Interviewer: What is the target here?

Designer: An acetyltransferase from Proteus mirabilis, an enzyme of the kind that moves an acetyl group from acetyl-CoA onto another molecule. The chain shown may be only one domain of it. Target sequence: MKCLTAIDKSIINNPFYVIDDKKLSIPVASGFLDLKTGFAEAIFTLPECMGKGYAGLILKQLQYEAKQRNFVQLFLDATPNAMLFYLKQGFTVLEEREYYSSLAQANLHCYRMYIDL

Interviewer: And which part of it matters for this binder?

Designer: A face made of strands and the loops beside them. The strands offer greasy and aromatic side chains (F39, F75, L94, Y114) next to charged ones (E95, R97, R112, D116), plus G38 and Q73. The loops add L35, K36, T37, N70, F71 and V72. So there is a hydrophobic patch with charges of both signs around it.

Interviewer: What is the starting binder?

Designer: A nanobody, a single antibody domain that binds mainly through three loops, CDR1, CDR2 and CDR3. Residues are counted straight along the chain, not by an antibody scheme. Starting sequence: QVQLVESGGGLVQAGGSLRLSCAASRRIFRFYEIAWFRQAPGKEREFVAKINWNTGSTTYGDSVKGRFTISRDNAEYLVYLQMDSLKPEDTAVYYCAAGKPGADWNDKADIDYWGQGTQVTVSS

The predicted pose of the binder on its target:
Amino acid sequence: MKCLTAIDKSIINNPFYVIDDKKLSIPVASGFLDLKTGFAEAIFTLPECMGKGYAGLILKQLQYEAKQRNFVQLFLDATPNAMLFYLKQGFTVLEEREYYSSLAQANLHCYRMYIDL
Amino acid sequence: QVQLVESGGGLVQAGGSLRLSCAASRRIFRFYEIAWFRQAPGKEREFVAKINWNTGSTTYGDSVKGRFTISRDNAEYLVYLQMDSLKPEDTAVYYCAAGKPGADWNDKADIDYWGQGTQVTVSS
């Protein structure tokens, strides 16, 4: 299912995908490909819809979009609690990173991961 | 062990052209953005151009935009800087540099690798 919703300049320039639940008429999963960096960004699944494969479908579509543009890899930054999910999706850990989060007022860990296309 | 090696520098007349090459290790070429910087005598090192290894996206400094072109040869692990319409002001040591995706290229401490540099001299 190809899901394009509300138009935005950043969305127009970057492939953006949404999966809607037909019964609820709301988006239950989403994500986009940043064409400048080659990163999958804002990967989201509603908590009550987790475990149904929606994030995996979004990632597969983003991999397709990247491959069509001759990218050689797709990248993302995973939180520690999401790392196992991305490993199961075929991503490999490239490096552990720390960044300062003003919201958390602390350094947080993430894992930069990639998949060859 | 050397991660980045520049070549192709030399003496050229104003208005002329020169192509610099940056040979990168396989790991750098595969996972890092590669950029060119330059440093004129008595001045700070300044950004010239960068290219994203994956997307091919390019960025140029204002003083070189339209005259310089950065490109990649994926088969040979080379990044080129084609310099056209050279001016005496382009005289500098040119450095190849590599930073992780998302690096702040305005913060030189955020850049992981630097080459040894190659001299470019533009005579009038």

Interviewer: How are the swaps judged?

Designer: By computation alone: a structure prediction model's confidence in the interface stands in for the effect of each swap, and the structures are modelled too. Nothing is measured, so real binding is unknown. For the starting design, the model finds no placement on the target that it trusts.

Interviewer: Trial 1 is N54Q, in the binder's CDR2. Does it compromise binding relative to the working design?

Designer: Yes, the prediction is that it compromises it. Glutamine keeps asparagine's amide but is one carbon longer. With no trusted placement before or after, the contacts can't explain the drop. N54 stays.

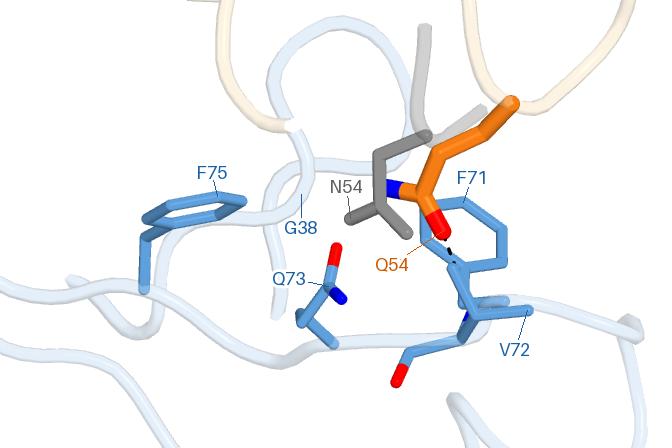
N54Q in the binder, with the old side chain in gray, the new one in orange, and target residues G38, F71, V72, Q73 and F75 in blue. These views use one predicted model apiece and draw its polar contacts as dashes; the discussion ignores those that don't recur across predictions.

Interviewer: Trial 2 is R30S, in CDR1. Statement: this swap would impair recognition of the target. True?

Designer: True, recognition is predicted to be impaired. The swap trades a long, positive side chain for a small, neutral one. The loss of charge may matter on a face that carries acidic residues, but no reliable pose exists to confirm it. R30 stays.

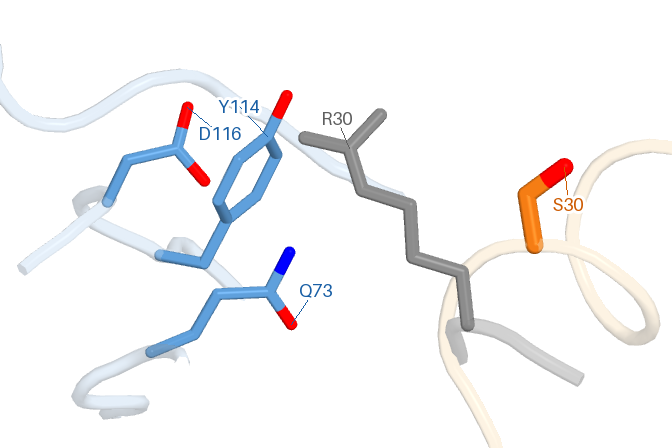
R30S in the binder, drawn with target residues Q73, Y114 and D116.

Interviewer: Trial 3 pairs N52S in CDR2 with K100H in CDR3. For binding to the target, is the double variant an upgrade or a downgrade?

Designer: Neither; it is a predicted sideways move. Serine is smaller than asparagine but still polar, and histidine is an aromatic ring with less positive charge than lysine. The pose remains uncertain, so nothing shows whether the two swaps do little or offset each other. Neither is carried forward.

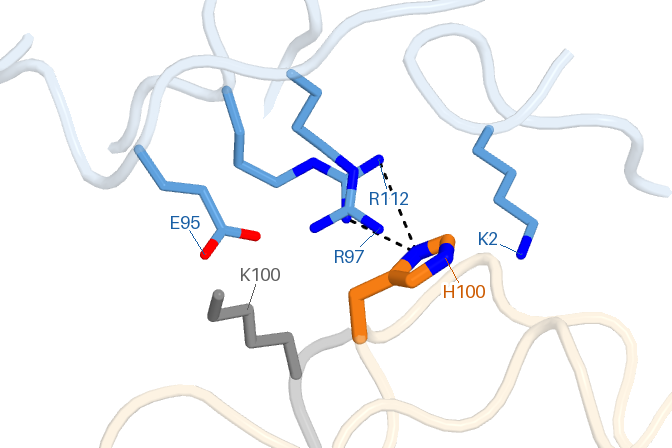
K100H in the binder, drawn with target residues K2, E95, R97 and R112.

Interviewer: Trial 4 returns to CDR2 with N54I. Does it compromise binding relative to the working design?

Designer: Yes, the model expects weaker binding. Isoleucine is greasy and cannot hydrogen-bond through its side chain as asparagine can, which may be the cost. Again, no dependable contacts back that up. N54 stays.

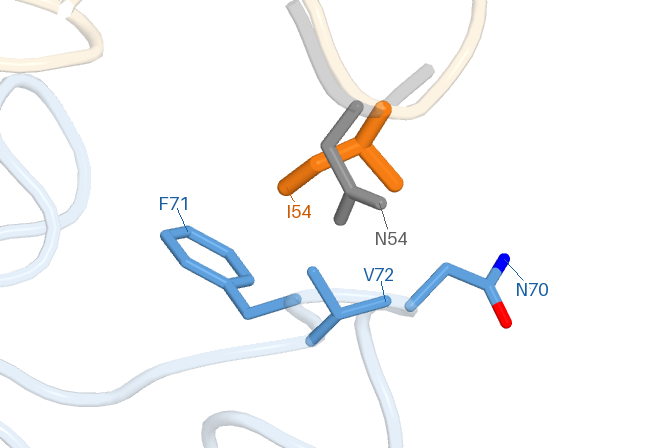
N54I in the binder, with the old binder laid onto the new pose and target residues N70, F71 and V72 drawn.

Interviewer: Trial 5 is G102E, in CDR3. Statement: this swap would impair recognition of the target. True?

Designer: Not true; recognition is predicted to improve, and by a large margin. Glycine has no side chain to offer. In the new model, E102 forms salt bridges with the target's R97 and R112, and the nanobody now has a confident placement. Opposite charges meeting is the likely reason. E102 joins the working design.

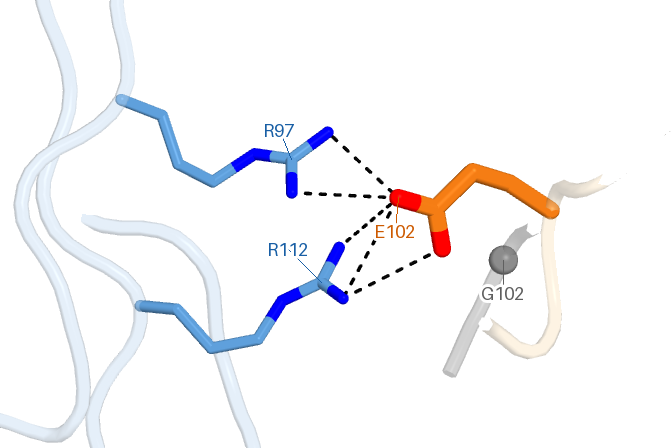
G102E in the binder, drawn with target residues R97 and R112.

Interviewer: Trial 6 is K100Y, two positions before that glutamate. For binding to the target, is it an upgrade or a downgrade?

Designer: A steep downgrade, by prediction. In the working design K100 forms a salt bridge with the target's E95 but also sits near R97, which is positive too. With tyrosine, the confident placement is gone. The swap gives up an attraction and a repulsion together, so the contacts don't settle why it fares so badly. K100 stays.

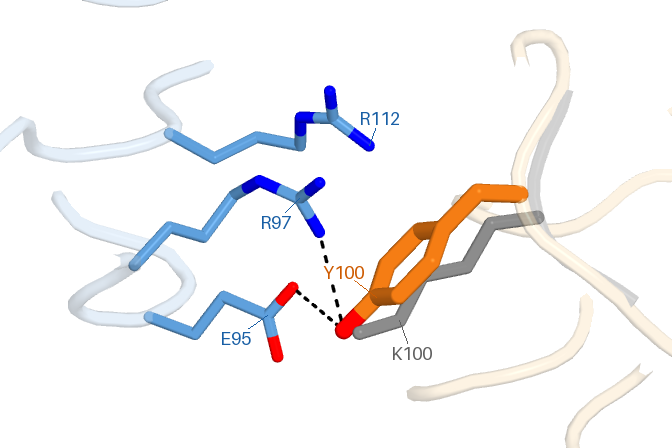
K100Y in the binder, made with S57 and W53 in place, drawn with target residues E95, R97 and R112.

Interviewer: Trial 7 is N52A, in CDR2. Does it compromise binding relative to the working design?

Designer: Yes, badly, according to the prediction. N52 makes only slight contact with the target's K36 and T37, yet with alanine the model loses its trusted pose. Alanine lacks the polar amide, but such a light touch doesn't really explain so large a drop. N52 stays.

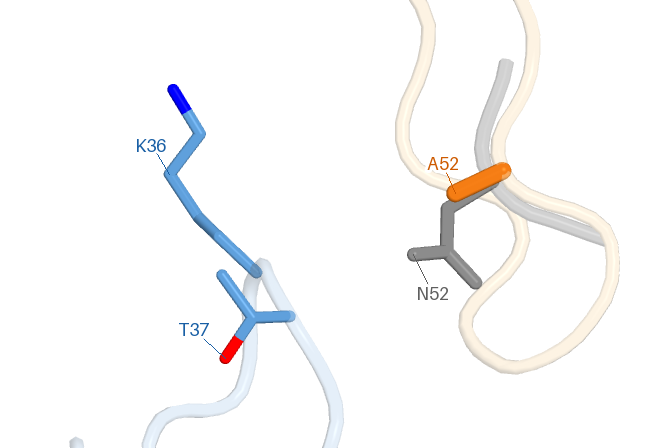
N52A in the binder, drawn with target residues K36 and T37.

Interviewer: Trial 8 is F31V, in CDR1. Statement: this swap would impair recognition of the target. True?

Designer: True, and the predicted impairment is large. F31 lies against the target's F75, L94 and Y114, the greasy part of the site. Valine is hydrophobic too, but smaller and without a ring, so it probably fills that patch poorly. No reliable pose survives, and F31 stays.

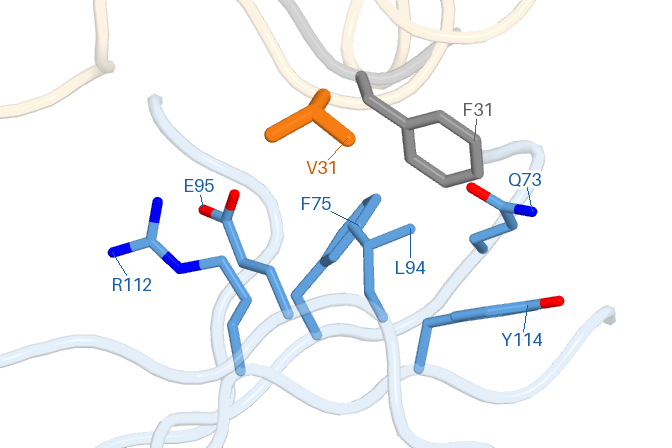
F31V in the binder, drawn with target residues Q73, F75, L94, E95, R112 and Y114.

Interviewer: Trial 9 is N52E, back in CDR2. For binding to the target, is it an upgrade or a downgrade?

Designer: A large downgrade, as modelled. N52 only grazes K36 and T37, and a negative glutamate near a positive lysine might sound attractive. The prediction disagrees: the confident placement disappears. The contacts don't say why. N52 stays.

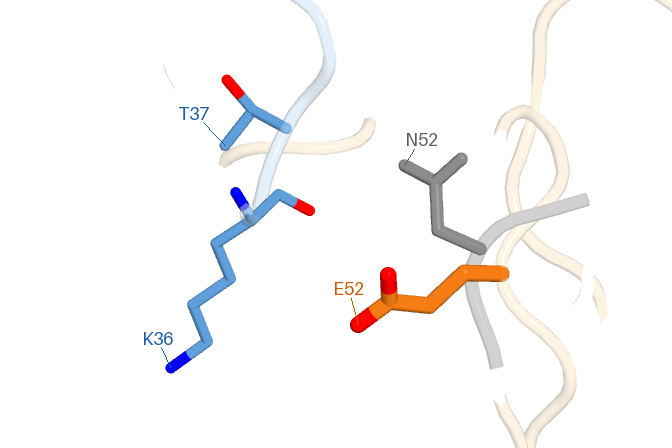
N52E in the binder, drawn with target residues K36 and T37.

Interviewer: Trial 10 is R30Y, in CDR1. Does it compromise binding relative to the working design?

Designer: Yes, severely, the model predicts. R30 now has a clear role, a salt bridge with the target's D116. Tyrosine is neutral and can't replace that charge pairing, which is the likely problem. The trusted pose is lost, and R30 stays.

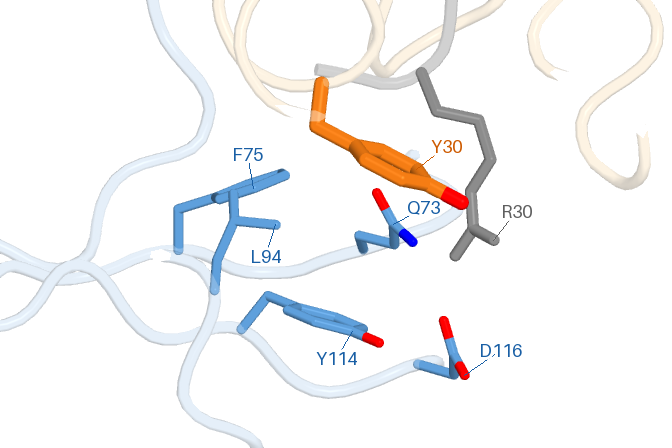
R30Y in the binder, drawn with target residues Q73, F75, L94, Y114 and D116.

Interviewer: Trial 11 is S57Y, near the end of CDR2. Statement: this swap would impair recognition of the target. True?

Designer: Not true; recognition is predicted to improve. S57 already rests against the target's K36, and Y57 does the same with a much larger, aromatic side chain. That extra surface is probably the benefit. In the same model, the binder's T55 also comes to rest on the target's L35. Y57 is carried forward.

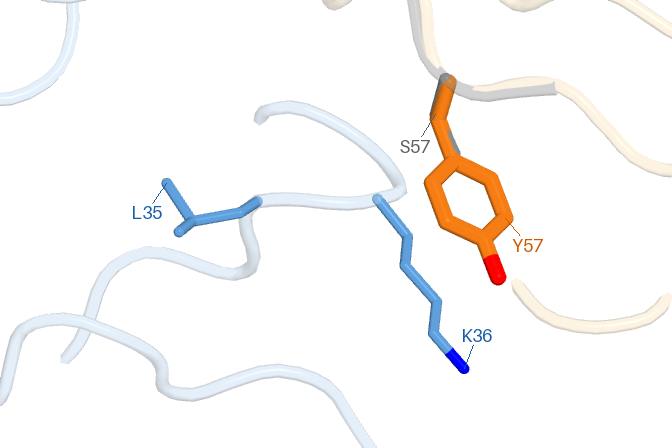
S57Y in the binder, drawn with target residues L35 and K36.

Interviewer: Trial 12 combines Y57N in CDR2 with K100I in CDR3. For binding to the target, is the double variant an upgrade or a downgrade?

Designer: A downgrade, and a large one by prediction. Y57 covers K36, and asparagine is smaller with no ring. K100 sits near the like-charged R97, and isoleucine removes that repulsion. Even so, the confident pose vanishes. The swaps came together, so the blame can't be divided between them. Y57 and K100 stay.

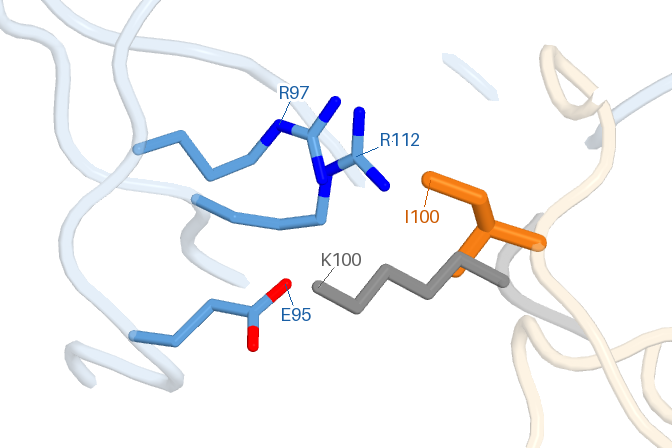
K100I in the binder, drawn with target residues E95, R97 and R112.

Interviewer: Trial 13 is another pair, W53S in CDR2 and K100Y in CDR3. Does it compromise binding relative to the working design?

Designer: No, it is a predicted improvement. W53 only brushes the target's Q73, and S53 has no steady contact at all. At position 100, the lysine crowding R97 gives way to a tyrosine that hydrogen-bonds with E95 and R97 and lies against both. Relief from the like charge may help.

Interviewer: But K100Y did badly in trial 6.

Designer: It did, on its own and before Y57 was in place. The surroundings evidently matter, and no trial shows whether W53S, Y57 or both make the difference. S53 and Y100 are carried forward together.

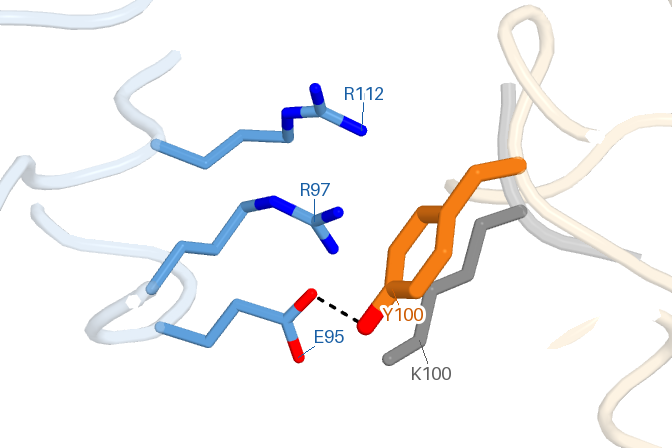
K100Y in the binder, made alongside W53S, drawn with target residues E95, R97 and R112.

Interviewer: Trial 14 is Y57S, in CDR2. Statement: this swap would impair recognition of the target. True?

Designer: True, recognition is predicted to be impaired, though the pose holds. Serine still touches K36, as tyrosine does, but it is far smaller and has no ring. Less surface over the lysine is the likely cost, which agrees with trial 11 in reverse. Y57 stays.

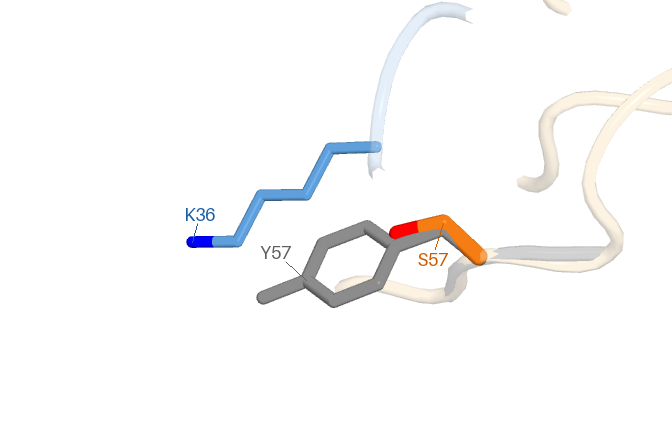
Y57S in the binder, drawn with target residue K36.

Interviewer: Trial 15 pairs N52Q in CDR2 with E102N in CDR3. For binding to the target, is the double variant an upgrade or a downgrade?

Designer: A steep downgrade, as predicted. In the working design the side chain of N52 now hydrogen-bonds to the backbone of the target's T37, while E102 holds its salt bridges with R97 and R112. Asparagine at 102 is neutral, so it can't keep those bridges, a plausible part of the loss. The share due to N52Q is unknown. Both original residues stay.

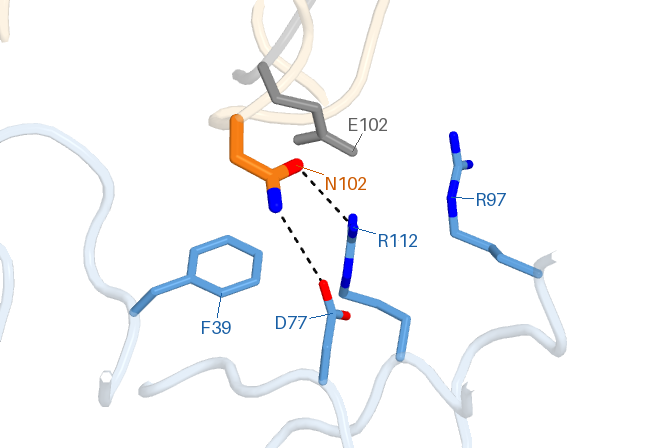
E102N in the binder, drawn with target residues F39, D77, R97 and R112.

Interviewer: Trial 16 is T55K, in the middle of CDR2. Does it compromise binding relative to the working design?

Designer: Yes, heavily, by the model's estimate. The side chain of T55 hydrogen-bonds to the backbone of the target's K36, and the residue nestles against K36, T37 and F71. Lysine is longer and brings a positive charge close to another lysine, which is probably unwelcome. The trusted pose is gone, and T55 stays.

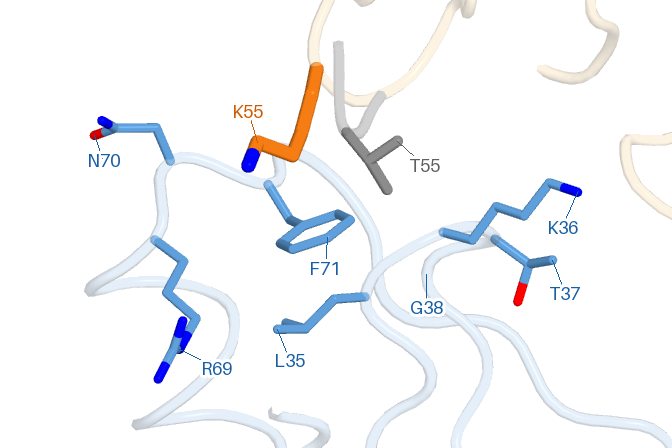
T55K in the binder, drawn with target residues L35, K36, T37, G38, R69, N70 and F71.

Interviewer: Trial 17 is N54F, also in CDR2. Statement: this swap would impair recognition of the target. True?

Designer: True, with a large predicted loss. The side chain of N54 hydrogen-bonds to the target's backbone at V72 and Q73, and also lies against Q73. Phenylalanine is bulky and has no polar group to make those bonds, the likely reason the confident placement fails. N54 stays.

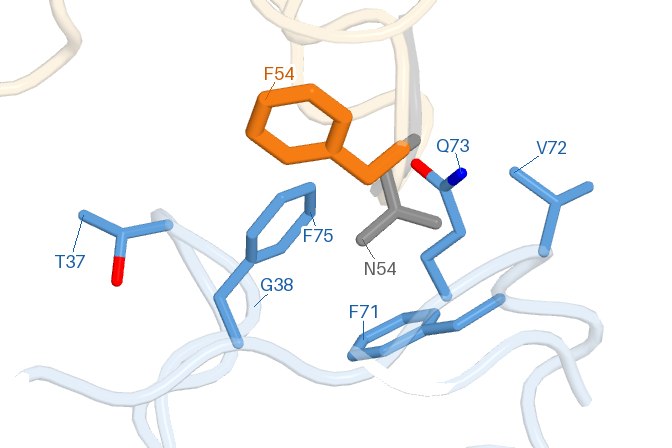
N54F in the binder, drawn with target residues T37, G38, F71, V72, Q73 and F75.

Interviewer: So which design comes out on top?

Designer: The one from trial 13, carrying G102E, S57Y, W53S and K100Y. It is predicted to be far better than the start, with a confident interface. Final sequence: QVQLVESGGGLVQAGGSLRLSCAASRRIFRFYEIAWFRQAPGKEREFVAKINSNTGYTTYGDSVKGRFTISRDNAEYLVYLQMDSLKPEDTAVYYCAAGYPEADWNDKADIDYWGQGTQVTVSS

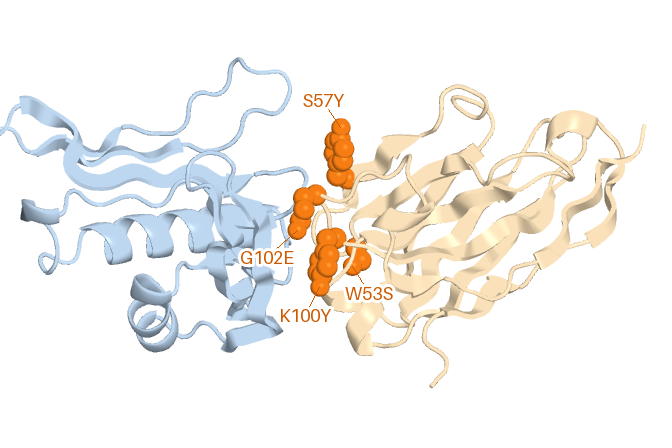
The whole modelled complex, with the target in pale blue, the binder in pale orange, and the side chains that differ from the start as orange spheres.

Interviewer: What does this target want from a binder?

Designer: The predictions favor charges that match. A negative side chain at binder position 102 faces the target's R97 and R112, and a positive one at 30 faces D116. Between them, 31 wants a large aromatic ring against F75, L94 and Y114; valine falls short.

Interviewer: And CDR2?

Designer: It lies along the target's loops and wants small polar side chains that reach the backbone: N52 to T37, T55 to K36, N54 to V72 and Q73. At 54, the longer glutamine, the greasy isoleucine and phenylalanine all fare worse. At 52, alanine and glutamate both fail on their own, though the contacts don't fully say why. Position 57 favors a broad aromatic over K36, where serine is weaker.

Interviewer: What about position 100, and what should be avoided?

Designer: Tyrosine at 100 suits E95 and R97 in the final design, but its benefit is tied to its surroundings, and W53S came with it, so neither deserves sole credit. P101 also rests on T37, though no trial tests it. As for what to avoid, the predictions speak against extra positive charge beside K36, as with T55K, against neutral replacements for R30, and against trading the polar side chain at 54 for a greasy one.